The binder covers a largely helical surface of a tetratricopeptide repeat protein from Chlorobiaceae, where a patch of nonpolar side chains lies among arginines and other polar residues.

The target sequence: MMKDAMGGYRGTETEISRMIMGQPGNAEARFNRGNARSSSCNWEGAVDDYTMALKNGLRFREMIVAYGNRGMARAKLGDMTGAIEDFSAIINLHPNNARLYRAAFRSRAEMKEKRGDAAGAAEDRRMAEQVAMERVAQKQ

The starting design, a 66-residue minibinder: DERIRYLRRLIEDLREAASRYRDNFSAYAVVEEAKEVLDAAPPTDDPEIRRLYDEVRRLLEEILRQ

Predicted starting complex, target first:
């Protein structure tokens, strides 16, 4: 099994499913099958696998990405409320990774905009800009 | 020097993201960061920094065409 640079797992869905049958609690395998299912536009299957991965326990960085991936899949299914919950979960974890933190705010803004909540979307966009500026200044 | 190191790292991350944008939140996040970096890019006469911004722009355009 080979992980890519973004922490994802590359393998055929069949190969990953075989691993899950042998080790049903393997959160990483579930996360990786979710990614494979998203690539095939199986959004419902992806949501199921990300949900089980989160339940079975992921490392902090993988947990952040799993919430983000599930939120994106939920958005494809038209579940804007579920997507907002997932992006909010990232925000509430206060990730040290500014890139992921900003992306969560911007994604939540997009979902709020699609639900007609322009004020909530504008606030989330403003929060994203504040995080980016603070992180860049701190790196200097 | 720190800007050069940052832009080179961003370019590496964009190259990795190019095949995974729509189904990977980390890749989506790199693309959004690149948009912000280009929007906020200060004018520069340094040819190396100019080349790095051009490469960020090229990679971003490639990803968004997908």
């Amino acid at each position: 099994m080979m992980k890519d640079a973004m922490g994802g797992y590359r393998g055929t869905e069949t190969e990953i499913s075989r691993m899950i049958m042998g080790q049903p609690g393997n959160a990483e395998a579930r996360f990786n099958r979710g990614n494979a299912r998203s690539s095939s536009c199986n959004w419902e299957g992806a949501v199921d696998d990300y949900t089980m991965a989160l339940k079975n326990g992921l490392r902090f960085r993988e947990m952040i990405v799993a919430y983000g991936n599930r939120g994106m899949a939920r958005a494809k299914l038209g579940d804007m409320t579920g997507a907002i919950e997932d992006f909010s979960a990232i925000i509430n974890l206060h990730p040290n990774n500014a890139r992921l933190y900003r992306a969560a705010f911007r994604s939540r803004a997009e979902m709020k905009e699609k639900r007609g909540d322009a004020a909530g979307a504008a606030e989330d966009r403003r929060m994203a800009e504040q995080v980016a500026m603070e992180r860049v200044a701190q790196k200097q | 020097d720190e800007r050069i190191r940052y832009l080179r790292r961003l370019i590496e991350d964009l190259r990795e993201a190019a095949s995974r944008y729509r189904d990977n939140f980390s890749a989506y996040a790199v693309v959004e960061e690149a948009k912000e970096v280009l929007d906020a890019a200060p004018p520069t006469d340094d040819p190396e920094i100019r080349r790095l911004y051009d490469e960020v722009r090229r990679l971003l355009e490639e990803i968004l065409r997908q």

At the start, F25 on the binder's second helix lies against target G68, N69, M72, F87, I90, L100, A103 and A104, with a backbone hydrogen bond to N69. Binder D13, E33 and E36 form salt bridges among target R99, R102 and R106. Every structure here, and every gain, loss or tie, is computed rather than measured.

Step 1, D13S/V30G/E36R in the binder, ranks far worse than the start, and no reliable bound arrangement emerges. D13 had paired with target R99, V30 had rested against it, and E36 had paired with target R102 and R106. Removing acids and facing arginines with another arginine probably spoils the charge match, while glycine may loosen the helix.

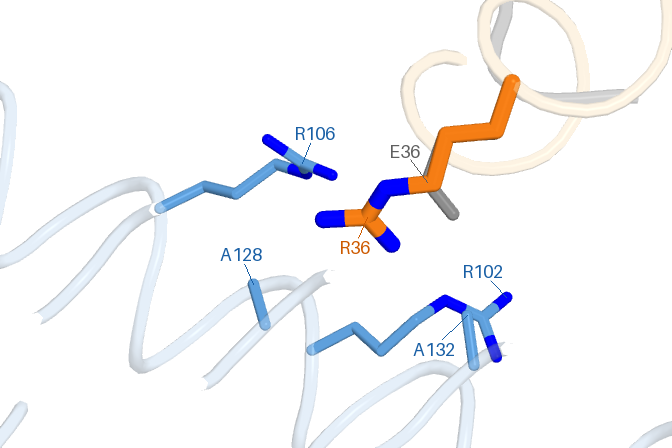
Binder E36R, overlaid on the earlier pose near target R102 and R106, with the old side chain gray, the new one orange and target residues blue. The close-ups each come from a single predicted structure, whose polar contacts are dashed; the text goes by what most predictions agree on, which may be fewer bonds.

Step 2 makes E2K/A17S/F25L and ranks far worse. Leucine keeps the backbone hydrogen bond to target N69 but no longer packs against N69, I90 or A104. Binder positions 2 and 17 had only grazed the target, so a less completely filled pocket at position 25 is the likeliest cause.

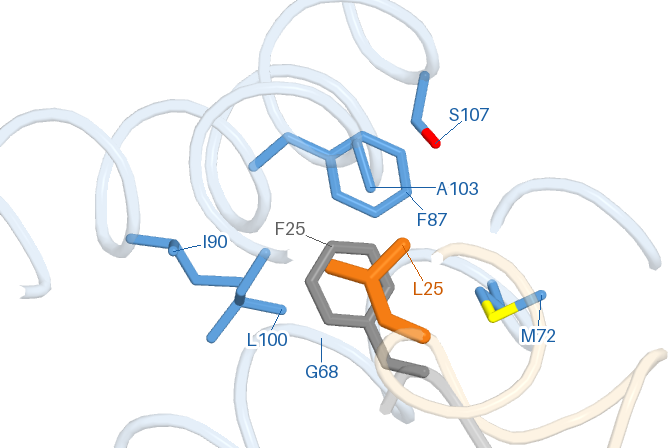
Binder F25L among target M72, F87, I90, L100 and A103.

With E2D/F25I, step 3 also ranks far worse than the start. Isoleucine picks up target V65 but gives up F87, I90, A103 and A104, and binder position 2 loses only a glancing contact. A short, branched side chain seems unable to reach as far as the ring.

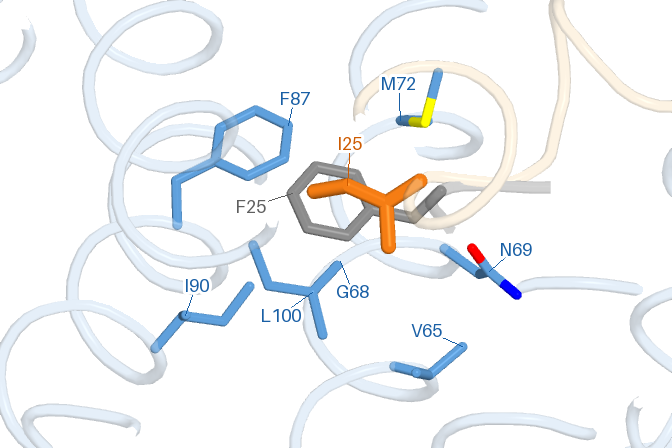
Binder F25I with target V65, G68, M72, F87 and L100.

Step 4, V30L/E36D, ranks better and becomes the best design so far. The longer L30 still touches target R99 and now reaches target M6. D36 keeps the salt bridges to target R102 and R106, though it stops packing against R106, and binder E32 gains a salt bridge to that arginine. Extra nonpolar contact with the charge preserved may explain the gain, but neither substitution is tested alone.

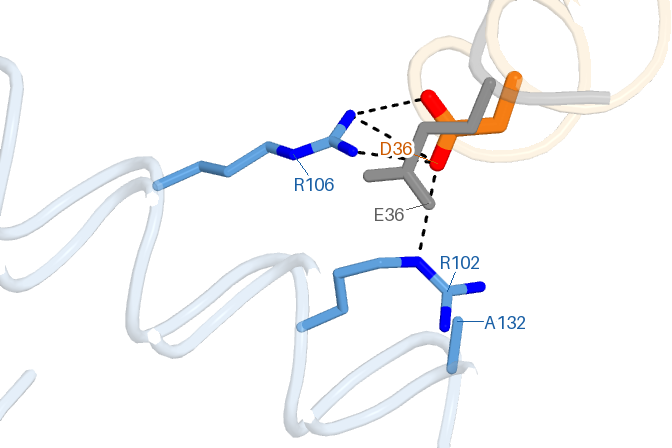
Binder E36D beside target R102, R106 and A132.

F25Y/E33V, in step 5, ranks far worse than this new design and cannot be placed on the target with confidence. Tyrosine adds a hydroxyl to a ring that sits in mostly nonpolar surroundings, and valine removes the acid that paired with target R99. Either could be responsible.

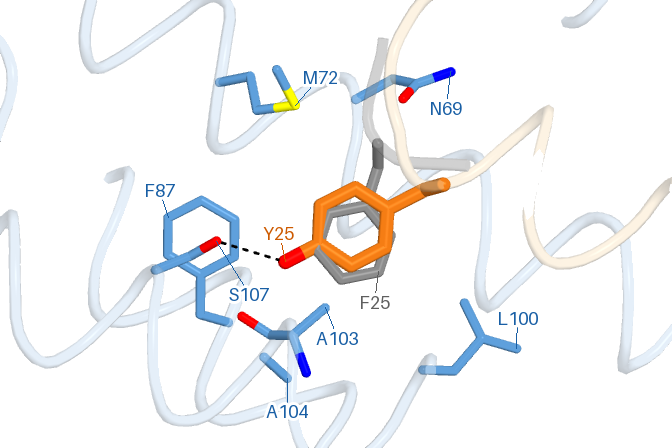
Binder F25Y amid target N69, M72, F87, A103 and A104.

Step 6 introduces S26E/Y28K, which ranks better, and both substitutions are carried forward. Binder S26 had touched target M6 and hydrogen-bonded to its backbone; E26 instead pairs with target R61 and lies against V65. Binder Y28 had rested on target A103, whereas K28 runs along target M72, hydrogen-bonds to S107 and forms a salt bridge with E110. Each new charge thus finds an opposite one beside the pocket, a plausible source of the improvement.

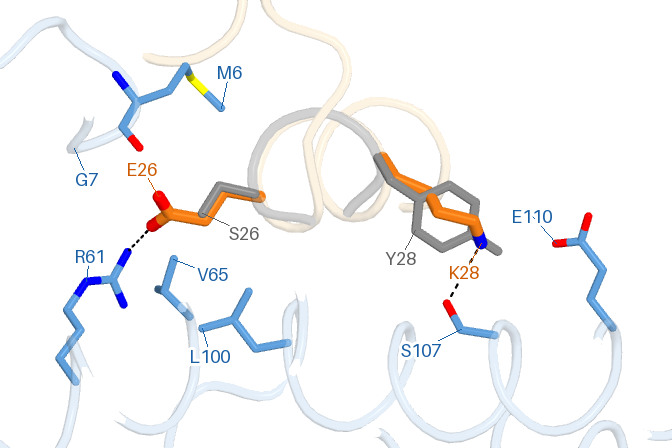
Binder S26E and Y28K with target R61, V65, S107 and E110.

In step 7, Y6R/R20K/F25L ranks far worse than the best design so far. Leucine packs only against target G68, L100 and A103, and binder K28 loses its hydrogen bond to target S107. Neither new residue on the first helix holds a contact. Binder R20 had been close to the like charge of target R10, but any relief there seems outweighed by the loss of the ring.

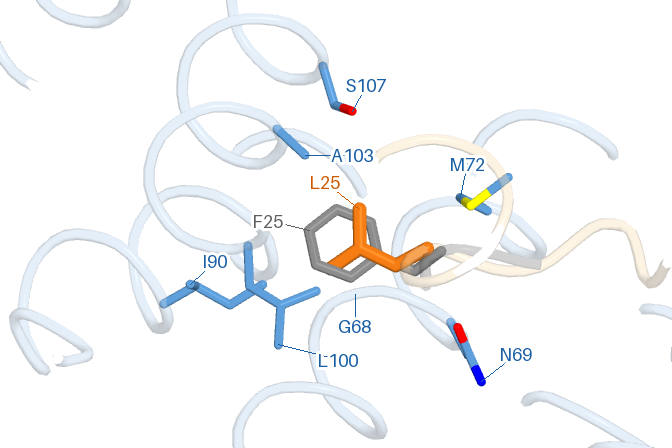
Binder F25L near target G68, M72, L100, A103 and S107.

Step 8, R20W/K28Q/E33F, ranks far worse. Q28 only brushes target M72 and S107 and has no charge to offer E110. F33 lies against target R99 and E134 without the former salt bridge, and W20 finds no lasting partner. The binder also shifts on the surface, suggesting that the lost charge pairs help position it.

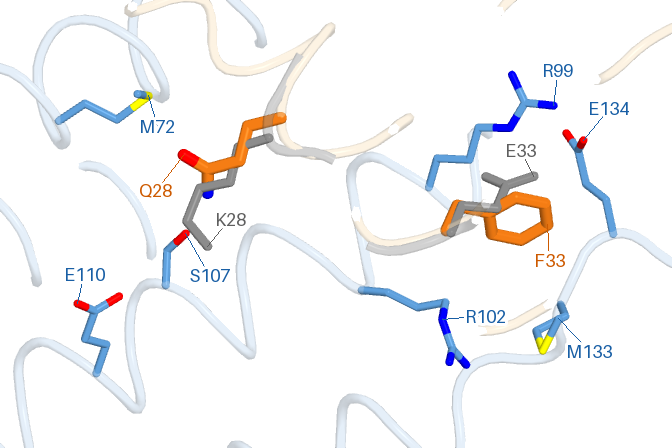
Binder K28Q and E33F with target M72, R99, S107, E110 and E134.

The pair F25L/A29V ranks far worse in step 9, leaving no dependable model of the complex. Binder A29 had sat against target R99. Valine may crowd that spot and is less comfortable in a helix, which could compound the loss of the ring one turn away.

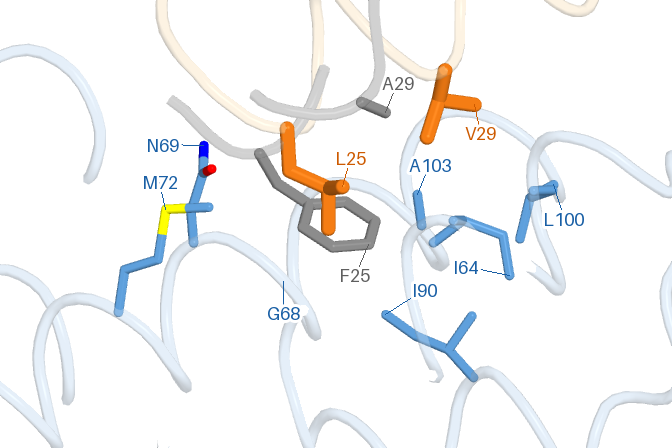
Binder F25L and A29V near target G68, M72, L100 and A103.

Step 10 combines Y6F/D23E/F25Q and ranks far worse, with the binder's placement uncertain. Binder Y6 and D23 had made only marginal contact, so suspicion falls on glutamine, whose polar amide is a poor match for target F87, I90 and L100.

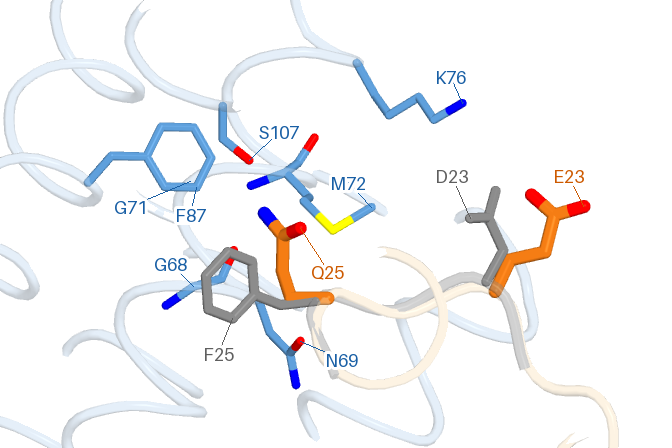
Binder F25Q and D23E, overlaid on the earlier pose, with target N69, M72, K76 and F87.

For R22A/F25T, step 11, the ranking is again far worse, and there are no trustworthy new contacts to read. R22, in the binder's loop, had merely skimmed target Y9 and S39. Threonine is small and partly polar, and probably leaves much of the pocket empty.

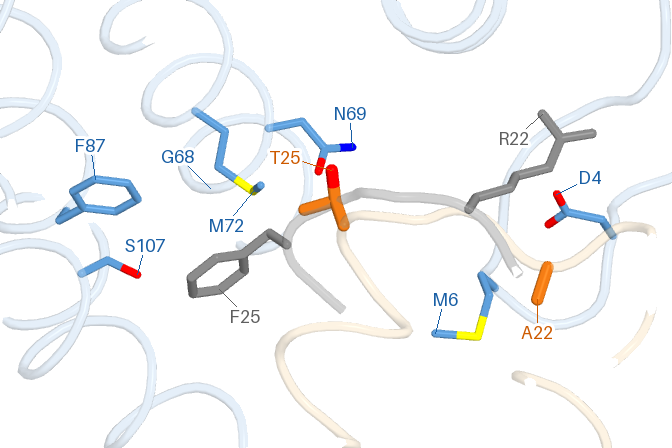
Binder F25T and R22A, overlaid on the earlier pose, with target M6, N69, M72 and F87.

Step 12, D23M/F25S/A29D, ranks far worse and yields no convincing docked position. Serine offers almost none of the ring's nonpolar surface. Aspartate at binder position 29 could in principle pair with target R99, but its effect, like that of the loop methionine, cannot be separated from the change at 25.

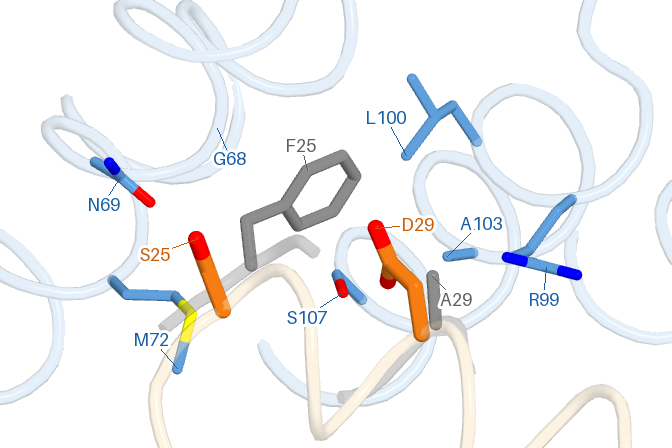
Binder F25S and A29D, overlaid on the earlier pose, with target M72, R99, L100 and A103.

Step 13, Y21K/N24G/A41E, ranks better and is kept as the best design so far. All three sit in binder loops. Positions 21 and 41 have no stable target contact before or after, and position 24 stays at the fringe of target N69 and M72, so their own contacts do not explain the result. Binder D23 does gain a hydrogen bond to target S39, perhaps because the adjacent glycine lets the loop settle differently.

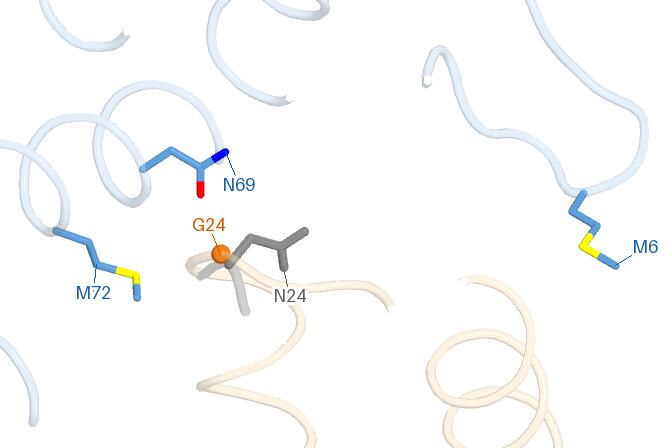
Binder N24G beside target M6, N69 and M72.

S19L/F25I/E26W ranks worse in step 14. Isoleucine again falls short of target F87, I90, A103 and A104. W26 gives up the salt bridge to target R61 and spreads over M6, N97 and L100, while binder L19 stays out of the interface. The tryptophan's packing may be why the drop is milder than with other replacements of F25, though the underlying design differs too.

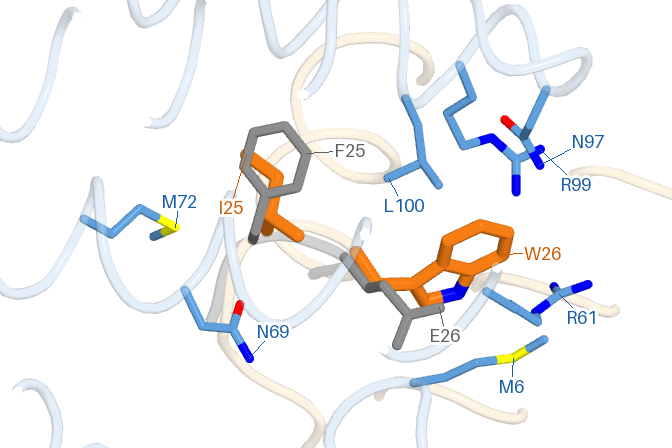
Binder F25I and E26W with target M6, R61, M72, N97 and L100.

Step 15 makes D23Y/E33K, and the design ranks far worse. Y23 trades the hydrogen bond with target S39 for contact with M72. K33 still lies against target R99, but a like charge now replaces the salt bridge, and binder K28 loses its hydrogen bond to target S107. The charge reversal is a likely contributor, alongside the lost hydrogen bonds.

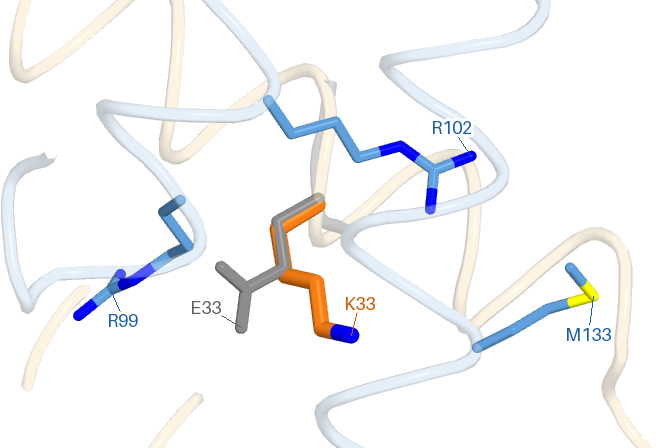
Binder E33K near target R99, R102 and M133.

In step 16, D36Y/V37Y ranks worse. The tyrosines reach target A132 and V136 respectively, but the salt bridge from binder D36 to target R106 disappears, as does the hydrogen bond from binder K28 to target S107. The added packing apparently does not repay those polar losses.

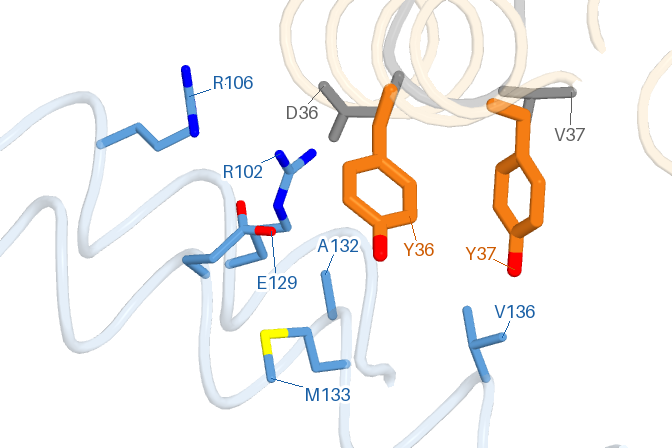
Binder D36Y and V37Y with target R102, R106, A132 and V136.

Step 17, R9N/E26S, ranks about the same, so the best design so far stands. Binder position 9 has no persistent contact either way. Serine at 26 loses the salt bridge to target R61 and only grazes V65 and L100. That bridge therefore looks dispensable here, hinting, without proving, that Y28K mattered more in step 6.

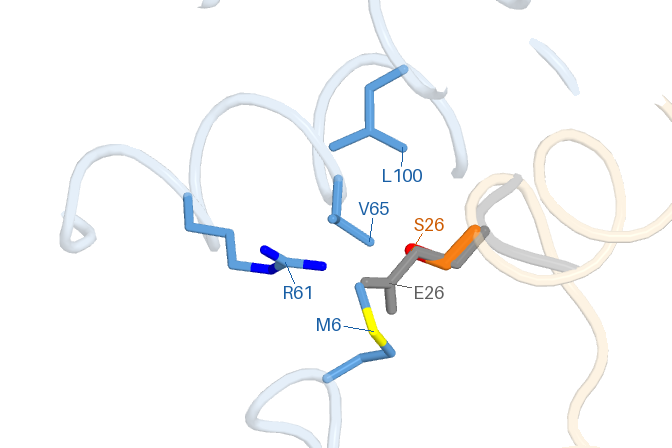
Binder E26S near target R61, V65 and L100.

The best design overall is the one from step 13. It carries Y21K/N24G/S26E/Y28K/V30L/E36D/A41E, ranks far better than the start and has a confidently predicted interface.

Its sequence: DERIRYLRRLIEDLREAASRKRDGFEAKALVEEAKDVLDAEPPTDDPEIRRLYDEVRRLLEEILRQ

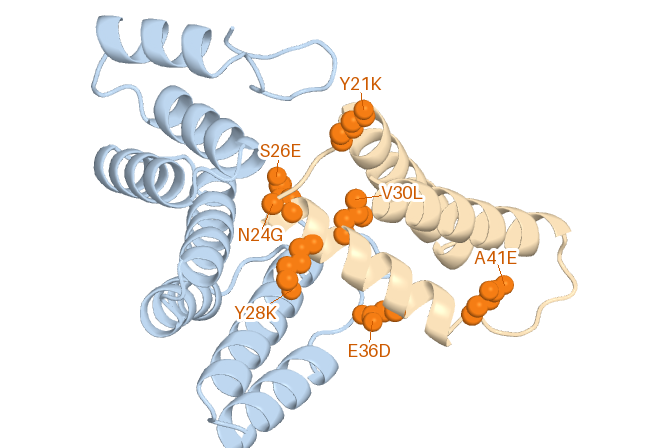
The whole final complex, with the target pale blue, the binder pale orange and side chains that differ from the start as orange spheres.

Above all, the predictions favor phenylalanine at binder position 25, filling the pocket lined by target M72, F87, I90, L100, A103 and A104 while its backbone hydrogen-bonds to N69. Every design with an aliphatic residue, a polar one or even tyrosine there ranks worse, usually far worse, although each also carries other substitutions.

Around that anchor they favor complementary charge: acids at binder 13 and 33 facing target R99, an acid at 36 facing target R106, and lysine at 28 reaching target S107 and E110. The best design also has a small alanine at 29 and leucine at 30 against target R99, and a loop with glycine at 24 in which D23 hydrogen-bonds to target S39. Binder position 26 appears to accept either glutamate or serine. The changes to avoid, on these predictions, are replacing the phenyl ring, putting positive charge opposite the target's arginines, and trading the charge pairs at binder 28, 33 and 36 for neutral or bulky side chains.